# Mutating a minibinder against a Clostridium celatum helix-turn-helix protein

The starting design is a 63-residue minibinder with three helices. It lays the second and third across a largely helical surface of its target, a sigma factor-like helix-turn-helix DNA-binding protein from Clostridium celatum.

Target sequence: MNNSELKNSILRLRESNDFNELYLAYINKVNIISKKFNIEEHSNFLMFKLYDFLIKVDLSNFKDDVTLTSYINKCLKNWSINIRKKYATNDICSDLLVIVEIEKGYNATEFEHTHNLNFYSLINKLNDNQKLILHYRYLNQFNDSEIANKLQITRQAVYKQRKQALNILKNSI

Starting binder: DKLDELIKILKKAGKTNPEAKEMYKIIKKILKKNPNISESTKKLFASMLKKFLKSIFSIFFFI

In silico complex, binder last:
Amino acid sequence: MNNSELKNSILRLRESNDFNELYLAYINKVNIISKKFNIEEHSNFLMFKLYDFLIKVDLSNFKDDVTLTSYINKCLKNWSINIRKKYATNDICSDLLVIVEIEKGYNATEFEHTHNLNFYSLINKLNDNQKLILHYRYLNQFNDSEIANKLQITRQAVYKQRKQALNILKNSI
Amino acid sequence: DKLDELIKILKKAGKTNPEAKEMYKIIKKILKKNPNISESTKKLFASMLKKFLKSIFSIFFFI
């Protein structure tokens, strides 16, 4: 928080179209405020709202960097209160997080092509054995050998069924 | 590039998720008003959206 440099940092943002300086200057405060208001999972709303404010604010309305800083702090507080009121309750996507775990071979391209946000409904399309194997693997965190022992089948059969199930999910809309 | 793909995913998510819908409105407004953001800011916004989507939909870790 460099109160003597804030207006200059905002002018640099506007001249360069680069938010990184101000992002770094505010990320710790945004994280602290988000924790205080129990909105940590929504903190990026604050950061996007801050960016929009910094781009458009009329700097001539503020006598100095101290008054501007105080105003920004008040905005962050007010935005946090509104975010908390709006998103205090659990939503459908929390339920979807329970169903499927991480597979080996993460990459951003595969994640960006996954458009079906209702995977729990899609899992209902799998046969009972496939559902059970995915449940053991990803919710109970058993490896394929442990699942094979539980189901009295070979590890290769578990792997084959798991891969088939993942392909069905990967190909679903 | 990466930002555009994440915005498409965010738009689709907004059909069923109110938080995603609000985030989509915010990012579209920002980009409409600021078409010349730097490449490093595009990467920063993409990182922010990716974290947001991960917090809502763990399916991005799937596969």
């Amino acid at each position: 928080m460099n109160n003597s440099e804030l207006k200059n940092s905002i002018l640099r943002l506007r001249e360069s179209n680069d938010f990184n300086e101000l992002y770094l200057a505010y990320i710790n405060k945004v994280n602290i405020i988000s924790k205080k208001f129990n909105i940590e999972e929504h903190s990026n709303f604050l950061m996007f709202k801050l960016y929009d404010f910094l781009i458009k604010v009329d700097l001539s309305n503020f006598k100095d960097d101290v008054t501007l800083t105080s105003y920004i702090n008040k905005c962050l507080k007010n935005w946090s209160i509104n975010i908390r009121k709006k998103y205090a309750t659990n939503d459908i996507c929390s339920d979807l997080l329970v169903i499927v775990e991480i597979e080996k071979g993460y990459n951003a391209t595969e994640f960006e092509h996954t458009h079906n946000l209702n995977f729990y409904s899609l899992i209902n399309k799998l046969n009972d054995n496939q559902k059970l194997i995915l449940h053991y693997r990803y919710l109970n965190q058993f490896n394929d050998s442990e699942i094979a022992n539980k189901l009295q089948i070979t590890r290769q059969a578990v792997y084959k069924q798991r891969k088939q199930a993942l392909n069905i999910l990967k190909n679903s809309i | 590039d990466k930002l555009d793909e994440l915005i498409k995913i965010l738009k689709k998510a907004g059909k069923t998720n109110p938080e995603a819908k609000e985030m989509y409105k915010i990012i579209k407004k920002i980009l409409k008003k600021n078409p010349n953001i730097s490449e490093s800011t595009k990467k920063l916004f993409a990182s922010m959206l990716k974290k947001f989507l991960k917090s809502i939909f763990s399916i991005f870790f799937f596969i």

All structures and binding outcomes here are computed predictions, not measurements.

The middle of the interface is hydrophobic. Binder M23, I26, I27 and I30 on helix 2, with F45, M48, L49 and F52 on helix 3, gather around the target's F45, F48 and Y51, while binder L44 rests against target F19, N20 and Y23. At one edge, binder N36, S38, S40 and T41 hydrogen-bond to the target stretch from N17 to N20. At the other, binder E19 hydrogen-bonds to target H42.

Each round mutates the parent, meaning the best design so far.

## Round 1: F45Q

With F45Q, the binder is predicted to bind more weakly than the parent, so the mutation is dropped. Binder F45 normally sits against target F48 and Y51, and the glutamine variant cannot be placed reliably. A polar amide is probably a poor substitute for a ring in this aromatic cluster.

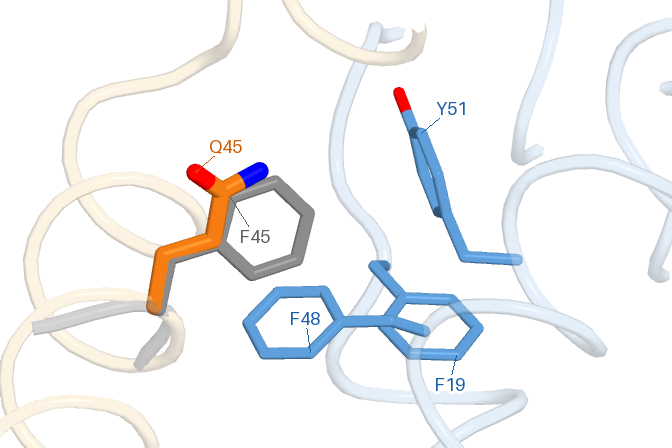
F45Q laid onto the parent's pose, with the old side chain gray, the new one orange, and target F19, F48 and Y51 blue. Throughout, dashed lines are the polar contacts of just the one model drawn; only those that persist from model to model count as bonds in the text.

## Round 2: L49I

The verdict on L49I is essentially unchanged predicted binding, and the parent stays. Either side chain reaches target F48 from helix 3. The pose shifts and adds contacts elsewhere, including binder I9 with target I102, without a clear benefit.

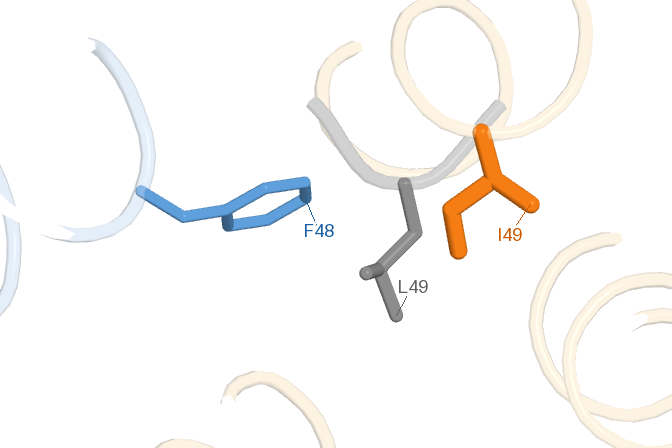
L49I beside target F48.

## Round 3: M48W

When M48W is applied, the modelled hold on the target weakens, so methionine stays. Binder M48 lies among target Y23, N44, M47 and F48, whereas the variant has no dependable placement. The likely reason is that a flexible chain fits this space and a bulky, rigid indole does not.

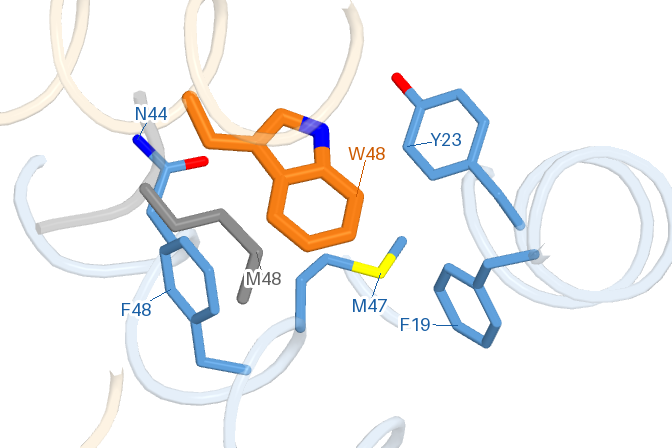
M48W among target F19, Y23, N44, M47 and F48.

## Round 4: F57M

If the binder undergoes F57M, its complex is expected to form about as readily, and the parent is retained. The pose moves, but neither residue at this helix 3 position makes a lasting contact with the target.

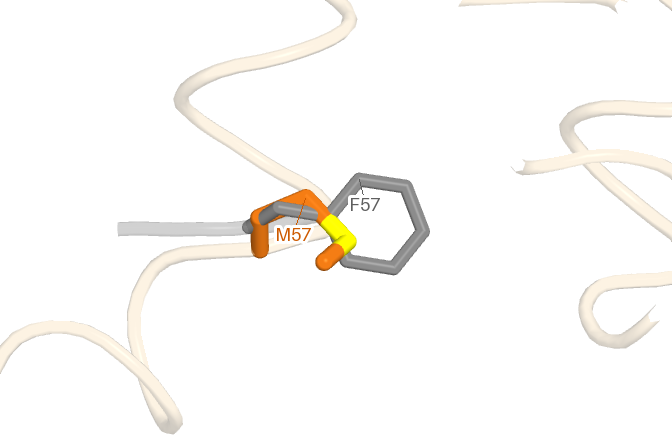
F57M, with the old binder laid onto the new pose and no target residue near enough to draw.

## Round 5: N34Q

With N34Q, the binder is predicted to bind far more strongly, and it becomes the parent. In the loop after helix 2, binder N34 only grazes target Y51 and I55. Glutamine settles against both and hydrogen-bonds to target N17 and Y51, so the extra methylene seems to bring the same amide within reach of partners. The pose also shifts, bringing binder I30 and K33 against target I55, while binder E22 trades a salt bridge with target K86 for a hydrogen bond to target Y87.

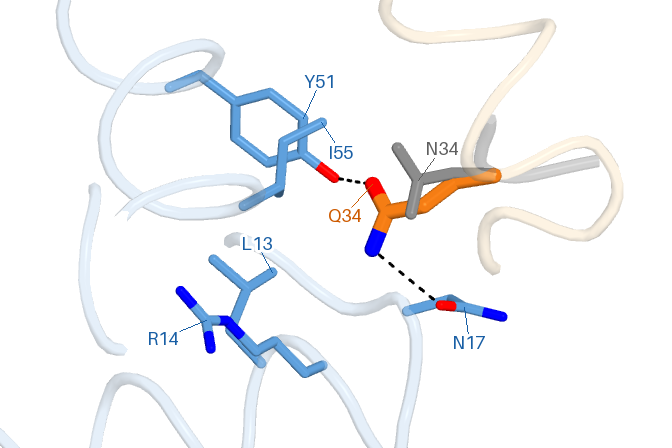
N34Q near target L13, R14, N17, Y51 and I55, with the old binder laid onto the new pose.

## Round 6: I56Y

For I56Y, the computed verdict is little change in binding, and it is not kept. On helix 3, isoleucine skims target H42, and tyrosine only skims target I92 and C93. In the shifted pose, binder Q34 gains a hydrogen bond to the target's L13 backbone but loses its packing against target I55.

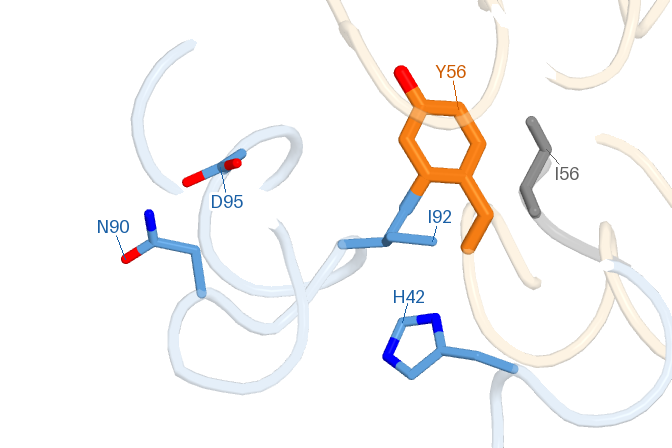
I56Y with target H42, N90, I92 and D95.

## Round 7: K25E

When K25E is applied, predicted binding persists about unchanged, so the parent stands. Neither side chain engages the target steadily from this helix 2 position, which probably explains why even a charge reversal is tolerated.

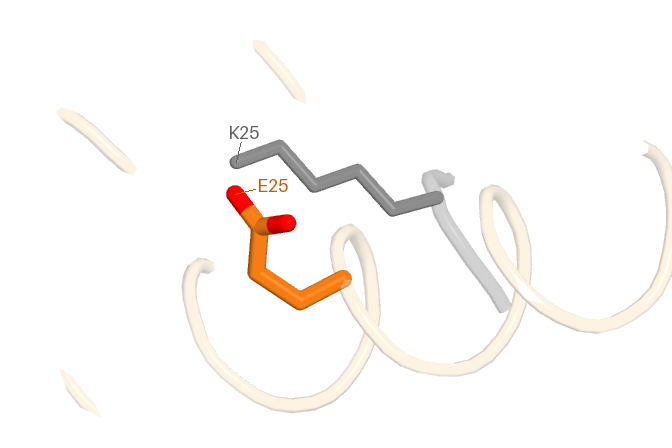
K25E, with no target residue close enough to show.

## Round 8: S58M

With S58M, the complex should form about as readily, according to the prediction, and serine stays. On helix 3, binder S58 brushes target I92. In the shifted pose, methionine lies near target L96, L97, V98, K170 and I173, but touches them too lightly, it seems, to matter.

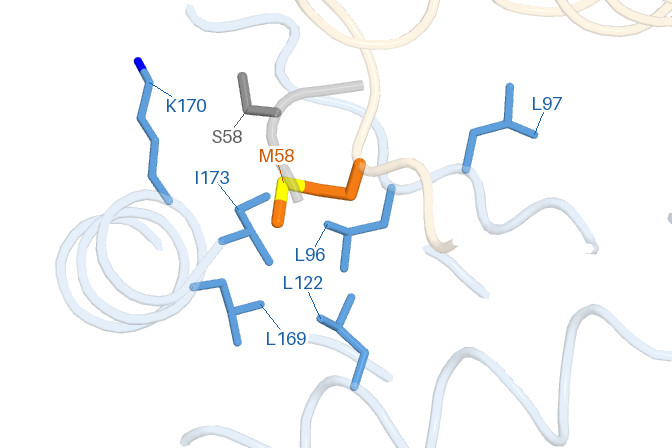
S58M near target L96, L97, K170 and I173, with the old binder laid onto the new pose.

## Round 9: Q34N and L44E

Carrying Q34N and L44E, the binder is predicted to bind far more weakly, and both are discarded. No trustworthy arrangement of the complex emerges. Q34N shortens the side chain that reaches target N17 and Y51, undoing the earlier gain. L44E puts a charge where leucine meets the rings of target F19 and Y23. That is plausibly costly too, but its share is not isolated.

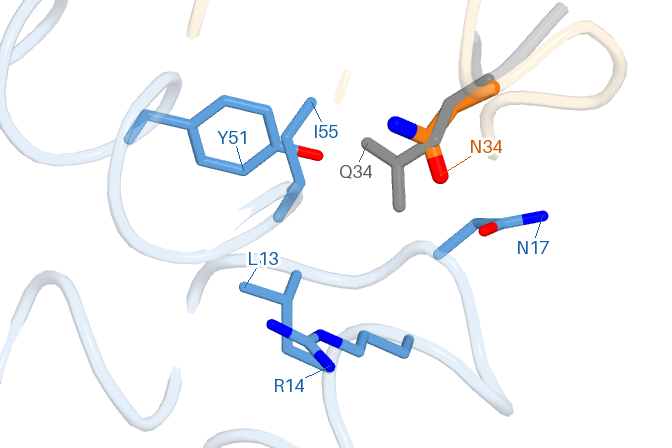
Q34N laid onto the parent's pose, near target L13, R14, N17, Y51 and I55.

## Round 10: K29R and K51G

The verdict on K29R with K51G is improved predicted binding, and both pass into the new parent. On helix 2, binder K29 has no steady partner, whereas arginine forms a salt bridge with target D52, despite the like charge of target K56 nearby. On helix 3, position 51 only grazes target N44 as either lysine or glycine. The pose adjusts, and binder M48 regains a backbone hydrogen bond with target N44. The salt bridge is the most visible explanation, but neither mutation is tested alone, so the credit belongs to the pair.

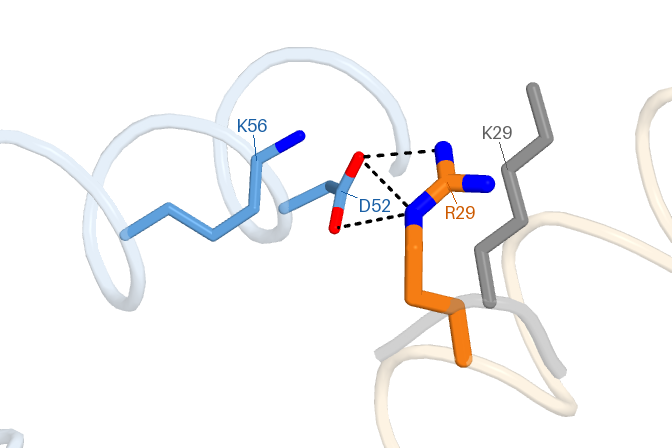
K29R beside target D52 and K56.

## Round 11: D4E

When D4E is applied, the computed hold on the target stays much the same, as does the parent. This helix 1 mutation preserves the charge, and neither acid has a regular partner on the target.

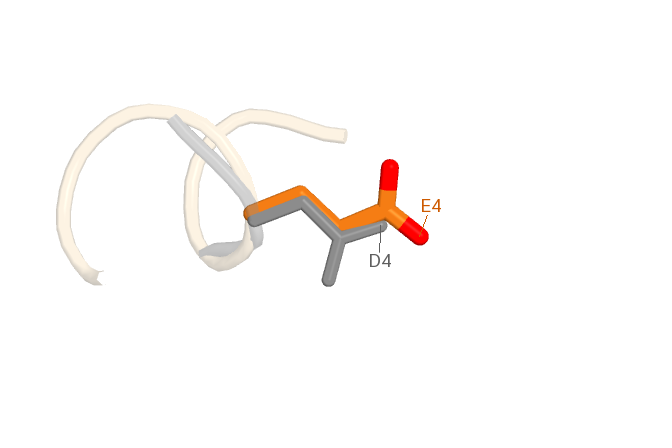
D4E, with the old binder laid onto the new pose and no target residue within drawing range.

## Round 12: I37L

If the binder takes I37L, its complex is predicted to form about as readily, so isoleucine remains. Both isomers make only glancing contact with target N17 and Y51 from the loop. As the pose moves, binder Q34 gains packing against target Y51 and binder K50 loses it against target Y106.

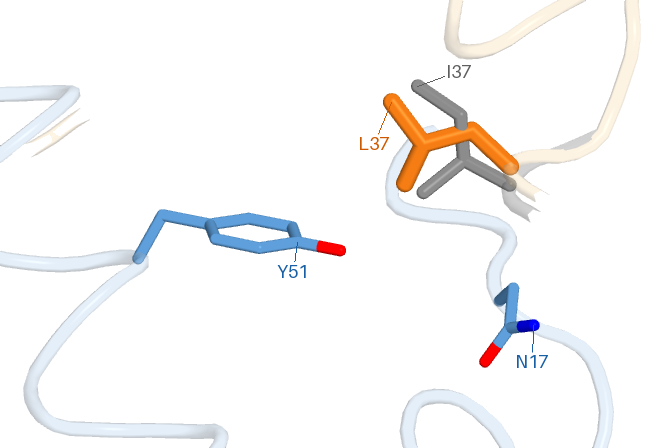
I37L near target N17 and Y51, with the old binder laid onto the new pose.

## Round 13: R29P and F60Y

With R29P and F60Y, the binder is expected to bind more weakly, and neither is kept. Proline removes the salt bridge to target D52, and nearby packing suffers: binder I26 leaves target F48, and binder I30 and K33 leave target I55. On helix 3, tyrosine finds target I92, where phenylalanine has no stable contact. Proline lacks the backbone NH that a helix uses, so disturbance of helix 2 is a reasonable suspicion, though the two effects cannot be separated.

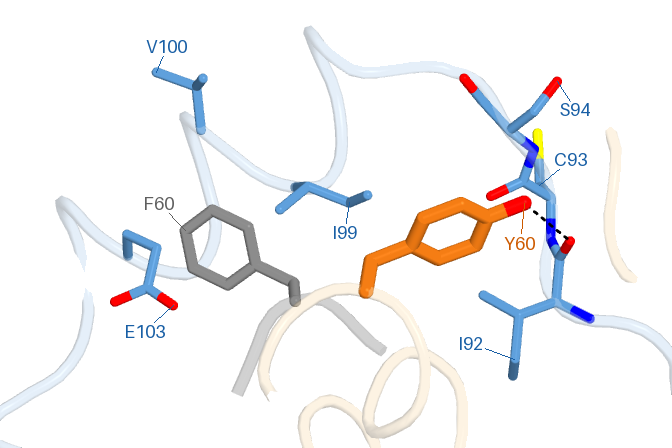
F60Y with target I92, C93, S94, I99, V100 and E103.

## Round 14: Q34E

The verdict on Q34E is greatly reduced predicted binding, so glutamine stays. Glutamate keeps the hydrogen bond to target Y51 and the packing against I55, but loses its hold on target N17. Binder M48 also loses its backbone hydrogen bond with target N44. Glutamate has glutamine's reach, but it is charged and its side chain cannot donate a hydrogen bond. Taken with the asparagine result, this suggests that the site needs both the length and the neutral amide.

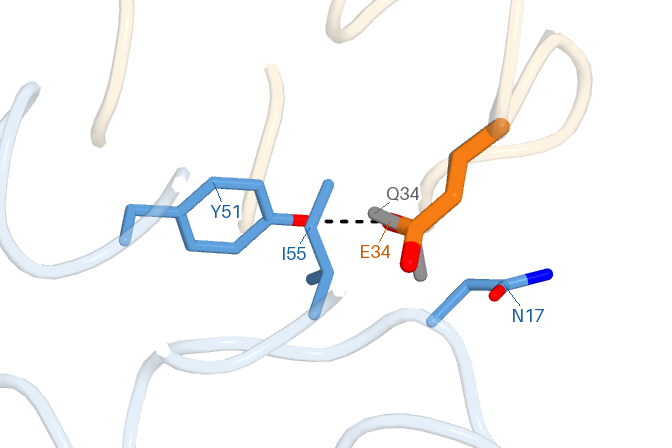
Q34E near target N17, Y51 and I55, with the old binder laid onto the new pose.

## Round 15: K43E and F52M

When K43E and F52M are applied, modelled binding weakens, and the parent is retained. Both lie on helix 3. Binder K43 lightly touches target N140 and F142, while glutamate makes no consistent contact. Binder F52 rests against target F45, which methionine only brushes, and the shifted pose separates binder I26 from target F48. Looser packing on the target's rings could explain the loss, but the charge reversal may also contribute.

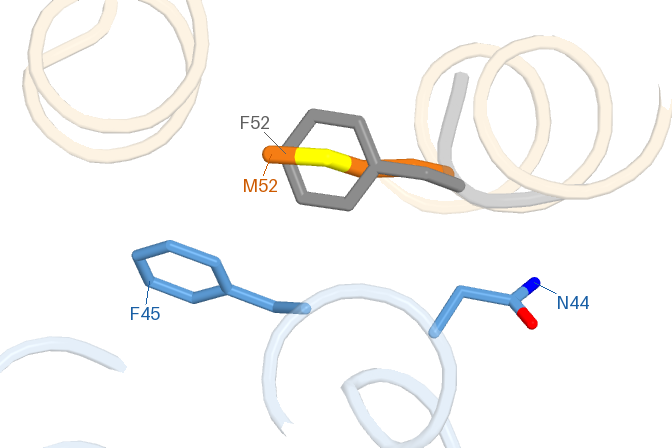
F52M beside target N44 and F45.

## Round 16: F61Y

If the binder undergoes F61Y, the complex is computed to form about as readily, and the mutation is left behind. Near the end of helix 3, neither ring holds a steady contact, so the added hydroxyl apparently has little to offer.

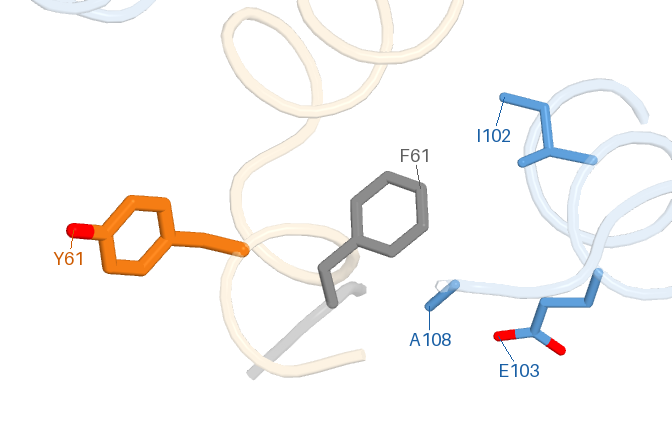
F61Y with target I102, E103 and A108.

## Round 17: S38T

With S38T, the binder is predicted to bind more strongly, and it becomes the parent. In the loop before helix 3, threonine keeps the backbone-to-backbone hydrogen bond with target N17 and the packing against target D18, but loses serine's hydrogen bond to D18. Binder Q34 also gives up its contacts with target Y51 and I55.

The gains lie elsewhere: binder I30 and I37 close onto target F19, and binder S40 makes a backbone hydrogen bond with target N140. Threonine's own contacts do not explain the improvement, though its branched side chain may favor a loop shape that seats its neighbors better.

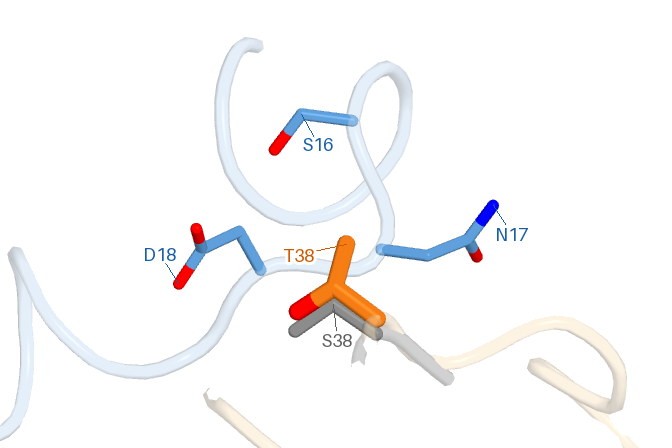
S38T beside target S16, N17 and D18.

## Round 18: I63V

The verdict on I63V is about the same predicted binding, and the parent stays. The binder's terminal residue has no persistent target contact in either form. Elsewhere, binder S40 swaps its hydrogen bond from target N140 to K150.

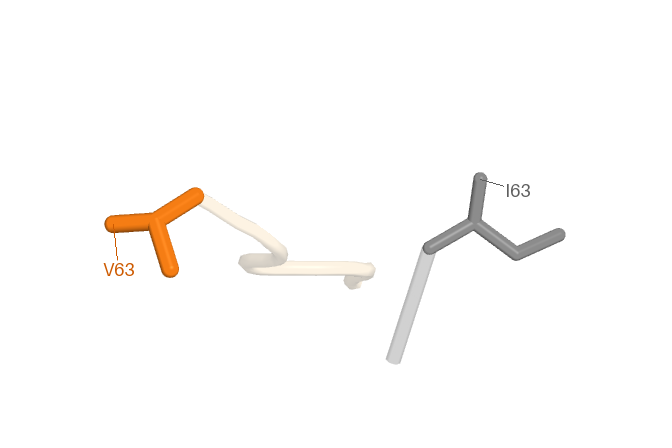
I63V, with the old binder laid onto the new pose and no target residue close enough to draw.

## The resulting design

The best design comes from round 17 and carries K29R, N34Q, S38T and K51G. It is predicted to bind far better than the start, and its interface is modelled with confidence.

Final binder: DKLDELIKILKKAGKTNPEAKEMYKIIKRILKKQPNITESTKKLFASMLKGFLKSIFSIFFFI

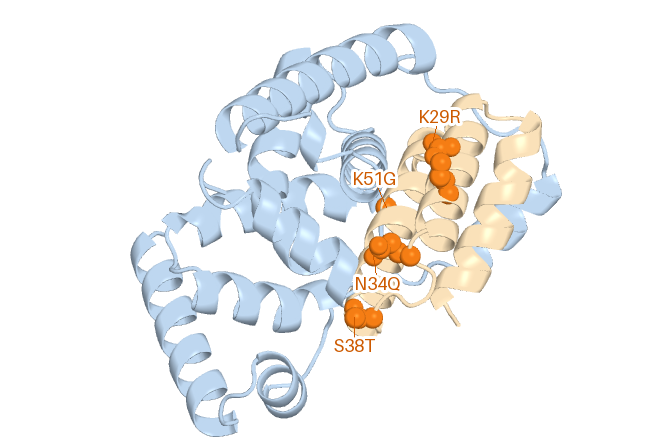
The whole final complex, with the target pale blue, the binder pale orange and the side chains that differ from the start as orange spheres.

## What this target wants from a binder

The predictions favor a close hydrophobic cover over target F19, Y23, F45, F48 and Y51. Binder M23, I26, I27 and I30 supply it from helix 2, and L44, F45, M48 and F52 from helix 3. Single mutations support phenylalanine over a polar amide at binder position 45, and flexible methionine over tryptophan at 48. The case for leucine at 44 and a ring at 52 is less certain, because each changes only as part of a pair.

At the rim, the predictions favor a binder loop fitted to target N17, D18 and F19. Glutamine at binder position 34 gives the largest gain, apparently by reaching target N17 with a neutral amide, and threonine is preferred to serine at 38. Arginine at binder position 29, facing target D52, is favored in combination with glycine at 51.

The binder changes to avoid are a shorter or acidic side chain at 34, polarity at 45 and extra bulk at 48, and probably also a charge at 44 or proline within helix 2. The conservative swaps at 37 and 49, and the mutations at 4, 25, 56, 57, 58, 61 and 63, where contact is light or unsteady when tested, leave predicted binding about where it is.